# Mutating an antibody Fv against FtsK

The starting design is an antibody Fv modelled against the cell division protein FtsK from Bacillaceae, possibly a single domain of it. All structures and binding effects here are computed, not measured. Residues are numbered sequentially along each chain, not by an antibody scheme.

Target: MSDQYLSDEIAEKHYEEAKEFVIAMQAASVSMMQRRFRIGYMSAAKIIDCLEENGIIGPYEGSKPRKILIQK

Starting design: VH: QVQLVQSGGEVKKPGASVKVSCKASGYTLTGFNISWVRQAPGQGLEWMGWIAPNKGTTKYAQKVQGRVSMTIDTHTSTANMELRSLRSDDTAVYYCAKMEIYFRSGGRAVSIDVWGQGTTVTVSS VL: DVVMTQSPLSLPVTLGQPASISCRSSQSLDYGSGPPYLSWFQQRPGQSPRRLIYKVSKRDSGVPDRFSGSGSGTDFTLKISRVEAEDVGVYYCMQSQSGRPTFGGGTKVEIK

Predicted structure:
Amino acid sequence: MSDQYLSDEIAEKHYEEAKEFVIAMQAASVSMMQRRFRIGYMSAAKIIDCLEENGIIGPYEGSKPRKILIQK
Amino acid sequence: QVQLVQSGGEVKKPGASVKVSCKASGYTLTGFNISWVRQAPGQGLEWMGWIAPNKGTTKYAQKVQGRVSMTIDTHTSTANMELRSLRSDDTAVYYCAKMEIYFRSGGRAVSIDVWGQGTTVTVSS
Amino acid sequence: DVVMTQSPLSLPVTLGQPASISCRSSQSLDYGSGPPYLSWFQQRPGQSPRRLIYKVSKRDSGVPDRFSGSGSGTDFTLKISRVEAEDVGVYYCMQSQSGRPTFGGGTKVEIK
Repeated sequence: MSDQYLSDEIAEKHYEEAKEFVIAMQAASVSMMQRRFRIGYMSAAKIIDCLEENGIIGPYEGSKPRKILIQK
Repeated sequence: QVQLVQSGGEVKKPGASVKVSCKASGYTLTGFNISWVRQAPGQGLEWMGWIAPNKGTTKYAQKVQGRVSMTIDTHTSTANMELRSLRSDDTAVYYCAKMEIYFRSGGRAVSIDVWGQGTTVTVSS
Repeated sequence: DVVMTQSPLSLPVTLGQPASISCRSSQSLDYGSGPPYLSWFQQRPGQSPRRLIYKVSKRDSGVPDRFSGSGSGTDFTLKISRVEAEDVGVYYCMQSQSGRPTFGGGTKVEIK
């Protein structure tokens, strides 16, 4: 099954632009990534996961927005 | 931009432990991943491991697996690398370096960019 | 682990002349989309390493355009179009594609 490799590739392709977008907007969510880049849920979730792992955004906070840890 | 400032050099005896610290400063002081690389005298660069504290992941080079611990205190923006059971061939300059993690074809790739100034550790009897 | 092999080990160069450094990986770095995570670092005498090139051919900020990277598969090259005195030092390639970075053995560039 190649869906995980495809979603990895899509996430990788958009990561740097997504990082810039999140820092500029001071907001981050899976739906924002889906809308901004016209990508599926898995790729968008992976972008968010990478942003969190790299310390760009904070952890999932349920109904609260994610904190943006890098100031513009 | 980001600067990494490391602790001072140390002289240790075989069997002892050493802890090297690496403090990050700059406009972005929250959350960072650190890779540790060492360089024996007159030798090349040898990767030792990395730590990504936000997901609590570490990865260590096989050669030092079991003897090394890497931690990051995000409150103080300080990374620590502890190497235990020191041997004379652990004599080296130890570098911390800033790292980012990416998805790549079902796995993880990393990028290493900014390096600290290095910490000389000498292991001699 | 992926073994990275550099050549030559020592590269004496006349000022103003080109230099070329080779880096070969023990297995292909071509998988997924986009360029491999293959970087080049410069270590001047007495200094810590400095990144010059990442993702095969992308120059880092502040790196002069006389430095260029190229390659694919198992074969990668760093070129300096015209060597200057400040280019003296040891150059390392690094692959970081598998999450376990490995470095080449280094190439010492010196002015003859």

CDR-H3 lies across a largely acidic, helical surface. VH E100, R104 and R108 form salt bridges with target K19, E12 and E53, respectively, while VH F103 rests against target D8, K46 and C50. To one side, VH N33, N54 and K55 meet the target's D49 to N54 stretch, and VH T28 touches target I70. To the other, VL S33 and Y37 reach target E9 and E12.

## VH N33Y and VH N54L

VH N33 hydrogen-bonds to target N54 and the E53 backbone, while VH N54 bonds to the target's E52 backbone and touches E53. Replacing them with tyrosine and leucine is computed to be unfavorable.

The tyrosine bonds to target E53 and the leucine meets target G55 and L69, but the original hydrogen bonds disappear. Small amides may fit this helix end better than bulky groups.

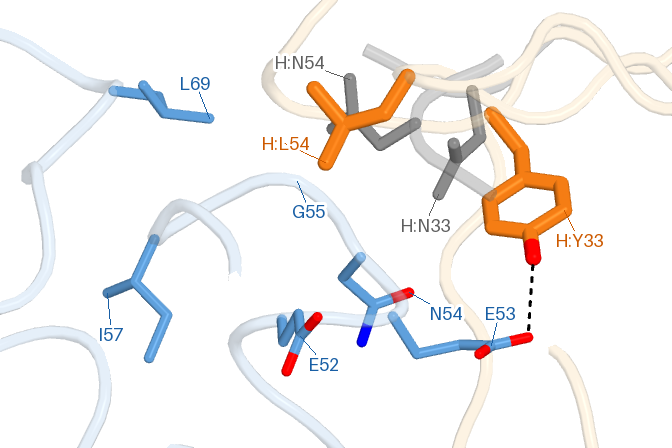
VH N33Y and N54L near target E52, E53, N54, G55 and L69, with old side chains gray, new ones orange and target residues blue. These views use one predicted model apiece and draw its polar contacts as dashes; only those that persist from model to model count as bonds in the text.

## VH G106L

The backbone of VH G106 hydrogen-bonds to target D8. With leucine here, predicted affinity falls.

The leucine finds no lasting contact, and the backbone bond is gone. Glycine probably permits a loop shape that leucine disfavors.

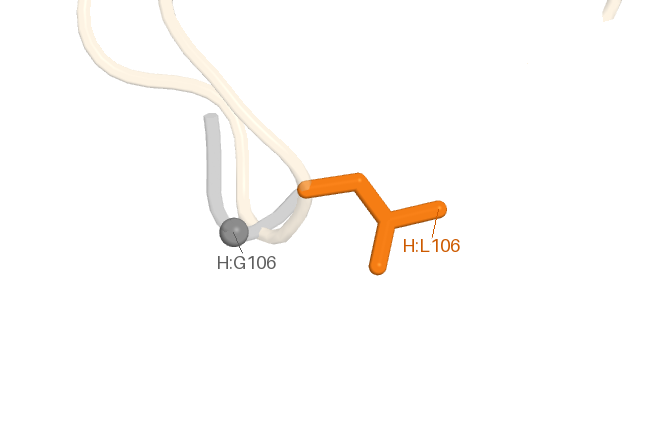
VH G106L, with the old binder overlaid on the new pose and no target residue near enough to draw.

## VH R108Y and VL G32A

VH R108 pairs with target E53, and VL G32 grazes target E9. The variant is computed to be unfavorable.

The tyrosine has no stable partner, and the alanine only brushes target Y5 and E9. The salt bridges from VH K55 to target D49 and VH R104 to target E12 also break, so the cost may reflect a broad loss of charge pairing.

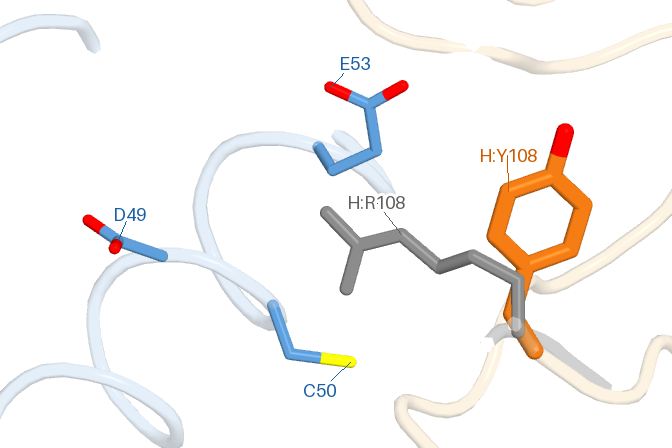
VH R108Y beside target D49, C50 and E53.

## VH F103K and VL Y37Q

VH F103 lies against target D8, K46 and C50, while VL Y37 touches and hydrogen-bonds to target E12. Predicted affinity falls sharply when both rings are replaced.

The variant cannot be placed reliably on the target, so its contacts are unknown. Lost aromatic packing is a plausible cause, but neither mutation can be singled out.

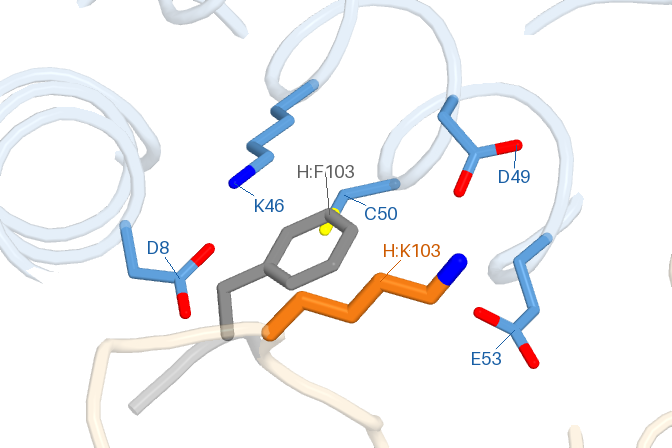
VH F103K laid onto the earlier pose, with target D8, K46, D49, C50 and E53.

## VH K55E and VH F103S

VH K55 forms a salt bridge with target D49 and leans on E52 and E53; VH F103 covers target D8, K46 and C50. This pair of mutations is computed to be unfavorable.

The pose shifts, with the serine bonding to target E53 and the glutamate left without a steady contact. Adding negative charge near an acidic patch and removing a large ring could each contribute.

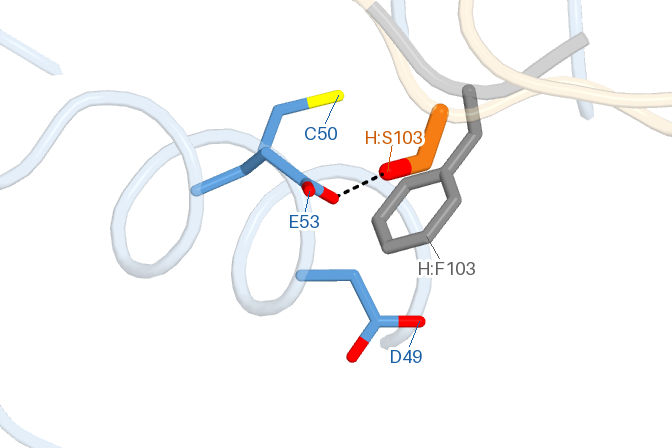
VH F103S near target D49, C50 and E53.

## VH T30P and VL S33Q

VH T30 skims target G55 and L69, and VL S33 sits against target E9. Predicted affinity is essentially unchanged, so the starting design remains the best so far.

The proline settles against target L69 and the glutamine stays on target E9, while VH T28 leaves target I70. These small exchanges may cancel.

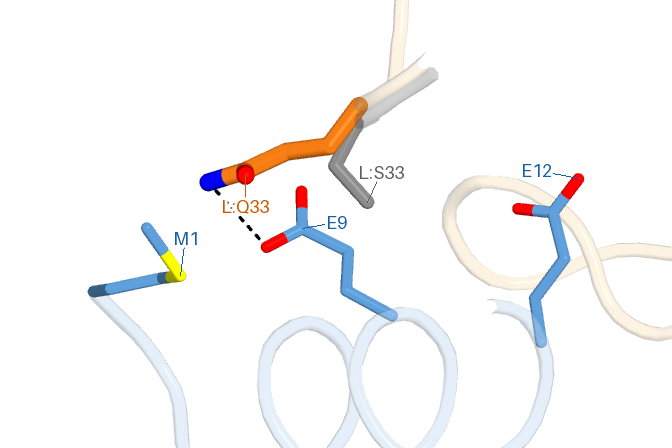
VL S33Q with target M1, E9 and E12.

## VH P53V and VL G99D

Neither VH P53 in CDR-H2 nor VL G99 in CDR-L3 contacts the target consistently. With valine and aspartate, predicted affinity rises, and both mutations are carried forward.

The valine only grazes target N54 and G55, and the aspartate has no steady contact, but the pose shifts. VH N54 now bonds to target E53, VH F103 reaches target D49, and VH S105 meets target Q4. The bonds to the target's E52 and E53 backbone are lost, as is the VH K55 salt bridge. The benefit seems indirect, perhaps through loop shape, and could come from either mutation.

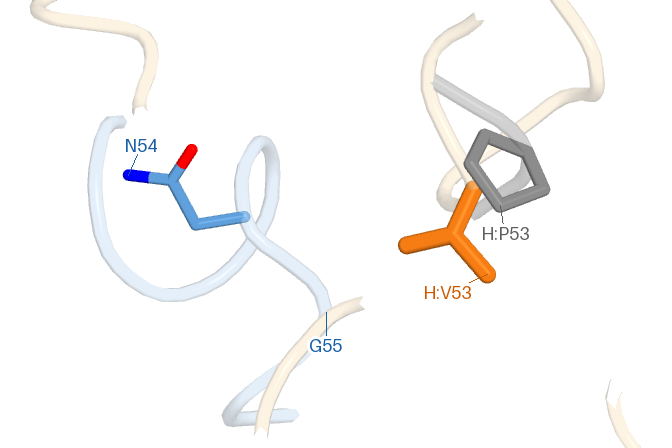
VH P53V beside target N54 and G55.

## VH T28Y and VH N33R

In the best design so far, VH T28 lightly touches target I70 and Q71, and VH N33 hydrogen-bonds to target N54. The mutations are computed to be strongly unfavorable.

Neither new side chain holds a contact, the pose moves, and VH N54 lets go of target E53. Arginine may be too long for the site at VH 33 despite the acidic surroundings, though the tyrosine could also contribute.

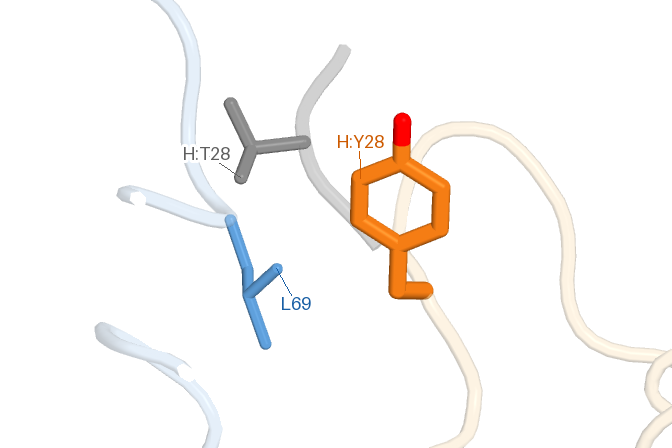
VH T28Y near target L69.

## VL G34L

VL G34 in CDR-L1 hydrogen-bonds to target E9 through its backbone. Leucine is computed to be favorable and joins the best design so far.

The new side chain lies across target Y5, D8 and E9, while VL S33 loses its hydrogen bonding to target E9. The gain belongs to this lone mutation. Covering the tyrosine ring and the carbon portions of the acidic side chains probably outweighs the lost polar contacts.

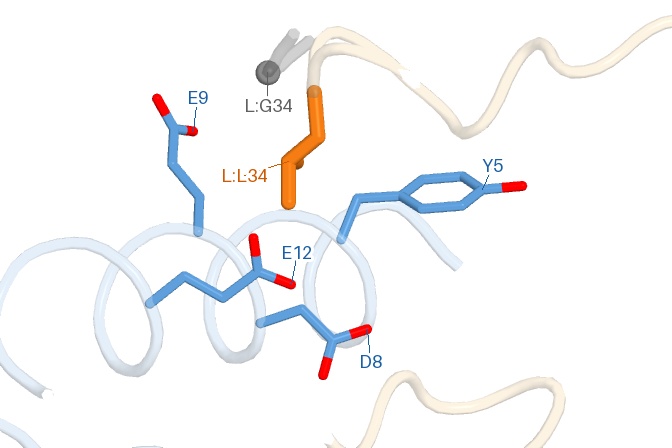
VL G34L with target Y5, D8, E9 and E12.

## VH G31T and VH R104Y

VH G31 brushes target N54, I56 and I70, and VH R104 pairs with target E12. In this variant, predicted affinity falls.

The threonine remains peripheral, and the tyrosine rests on target D8 without replacing the salt bridge. VH R108 also parts from target E53. Losing the positive charge beside target E12 is a likely cause, although it is not isolated here.

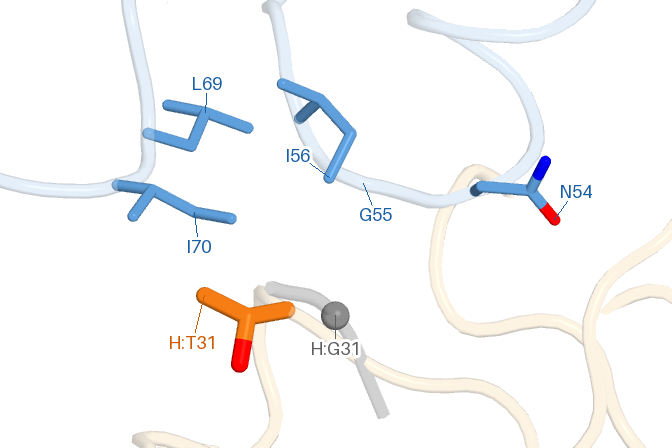
VH G31T near target N54, G55, I56, L69 and I70.

## VL Y31D and VL Y37R

VL Y31 lies against target Y5 and D8 and hydrogen-bonds to D8, while VL Y37 touches target E12. Together the mutations are computed to be unfavorable.

The arginine forms a salt bridge with target E12, but the aspartate scarcely reaches target Y5 and E9. VH S105 and VL L34 also lose contacts with target D8. Trading a well-seated ring for a carboxylate beside an acidic helix may cost more than the bridge returns.

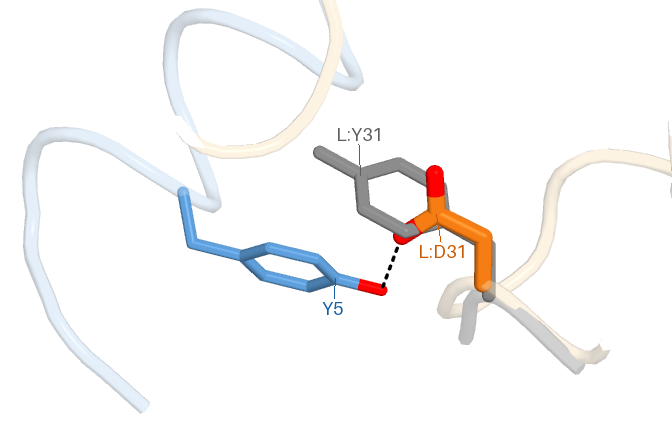
VL Y31D beside target Y5.

## VH R104E

This mutation reverses the charge of VH R104, the salt-bridge partner of target E12. Predicted affinity falls steeply.

The glutamate sits close to target D8 and E12, so repulsion probably replaces attraction. Together with the earlier tyrosine variant, this suggests that the position prefers a positive charge.

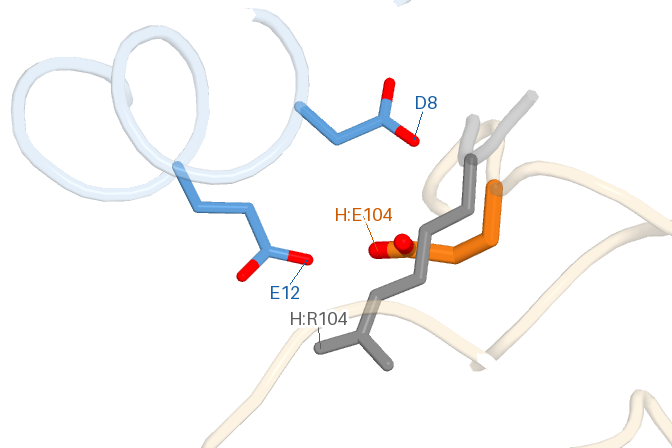
VH R104E with target D8 and E12.

## VH L29P and VH N54S

VH L29 makes glancing contact with target I70. VH N54 touches target E52 and E53 and hydrogen-bonds to E53. The computed effect is about neutral, and neither mutation is kept.

The proline is similarly peripheral, and the serine preserves both the bond and the packing with target E53. Another small polar residue can apparently do the job at VH 54.

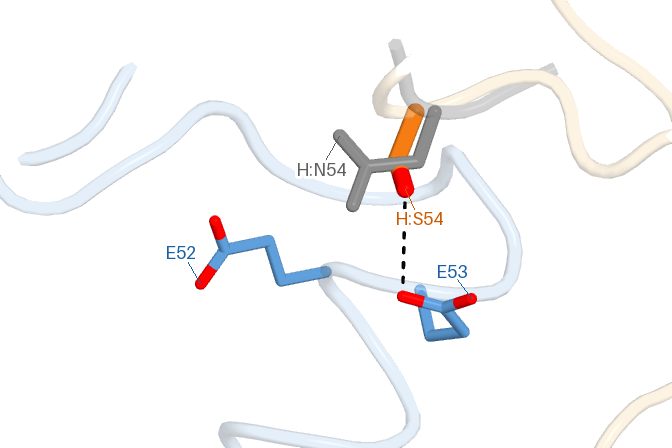
VH N54S beside target E52 and E53.

## VH N54E and VL L34P

VH N54 engages target E52 and E53, and VL L34 covers target Y5, D8 and E9. Glutamate and proline at these sites are computed to be highly unfavorable.

The glutamate makes only faint contacts. The proline keeps just target Y5, and VL Y31 loses its hold on target Y5 and D8. Charge repulsion on one flank and a distorted CDR-L1 on the other are both plausible.

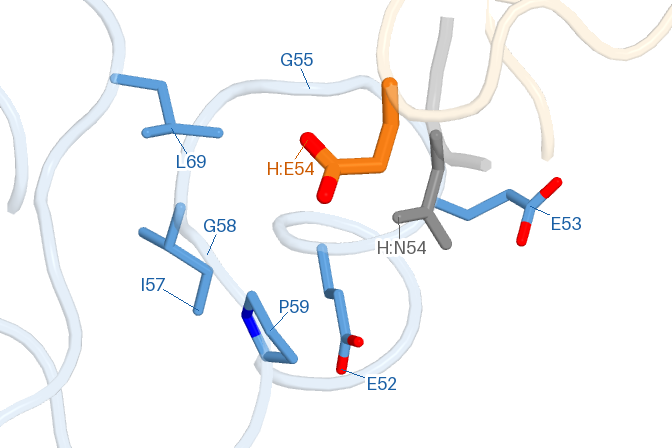
VH N54E among target E52, E53, G55, I57, P59 and L69.

## VH N33F and VL Y37K

VH N33 hydrogen-bonds to target N54, and VL Y37 rests on target E12. With both replaced, predicted affinity falls by a wide margin.

The lysine pairs with target E12. The phenylalanine meets target E53 but cannot supply the hydrogen bond, and VH N54 loses its contacts with target E52 and E53. Every variant with a larger residue at VH 33 fares worse, which points to that site, although each carries a second mutation.

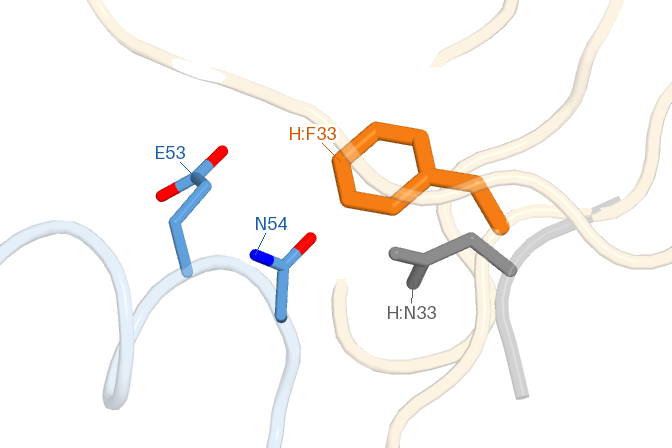
VH N33F next to target E53 and N54.

## VL Y37R and VL K58N

VL Y37 lies against target E12, while VL K58 in CDR-L2 has no lasting target contact. Predicted affinity rises, and both mutations are kept.

The arginine forms a salt bridge with target E12, VH Y102 closes onto the same residue, and VL S33 bonds to target E9. The bridges from VH R108 to target E53 and VL K55 to target E12 are lost. The new charge pair plausibly helps, with VL Y31 and VH N33 intact this time, but an indirect contribution from VL K58N cannot be excluded.

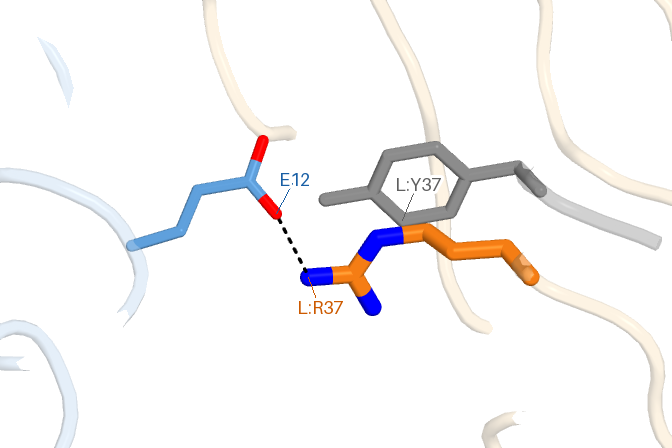
VL Y37R beside target E12.

## The resulting design

The best design overall carries VH P53V with VL G34L, Y37R, K58N and G99D. Its predicted affinity is far above that of the starting design, and its interface is modelled with confidence.

Final design: VH: QVQLVQSGGEVKKPGASVKVSCKASGYTLTGFNISWVRQAPGQGLEWMGWIAVNKGTTKYAQKVQGRVSMTIDTHTSTANMELRSLRSDDTAVYYCAKMEIYFRSGGRAVSIDVWGQGTTVTVSS VL: DVVMTQSPLSLPVTLGQPASISCRSSQSLDYGSLPPRLSWFQQRPGQSPRRLIYKVSNRDSGVPDRFSGSGSGTDFTLKISRVEAEDVGVYYCMQSQSDRPTFGGGTKVEIK

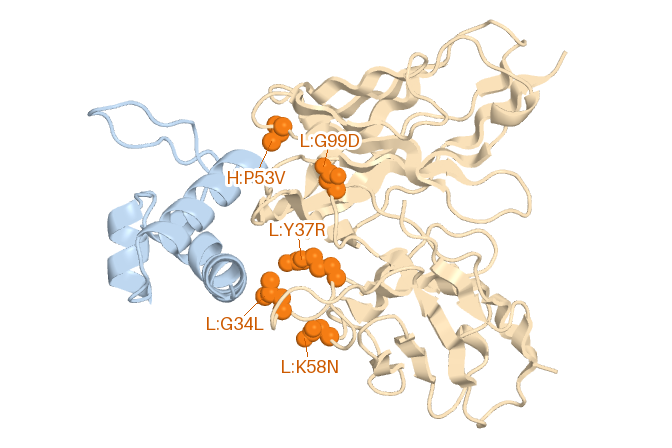
The whole final complex, with the target pale blue, the binder pale orange and side chains that differ from the start as orange spheres.

## What FtsK wants from a binder

The predictions favor positive charge around target E12, supplied by arginines at VH 104 and VL 37, with the clearest evidence for VH 104. They also favor covering the adjoining helix surface. Leucine at VL 34 ends up against target E9 and E12, tyrosine at VL 31 meets target Y5 and D8, and serines at VH 105 and VL 33 hydrogen-bond to target D8 and E9, respectively.

Around target E53 and N54, the predictions favor small, neutral hydrogen-bonding residues: asparagine at VH 33, and asparagine or serine at VH 54. Between the two patches, VH I101, Y102 and F103 provide hydrophobic and aromatic packing, and VH E100 pairs with target K19. Positions with little direct contact, such as VH 53 and VL 99, may matter by adjusting the pose.

The predictions argue against an acidic residue at VH 104 and leucine in place of glycine at VH 106. With less certainty, because the mutations come in pairs, they also disfavor bulk at VH 33, new acids at VH 54, VH 55 or VL 31, proline at VL 34, and loss of the ring at VH 103. A new salt bridge appears to improve predicted binding only when the packing and hydrogen bonds elsewhere survive.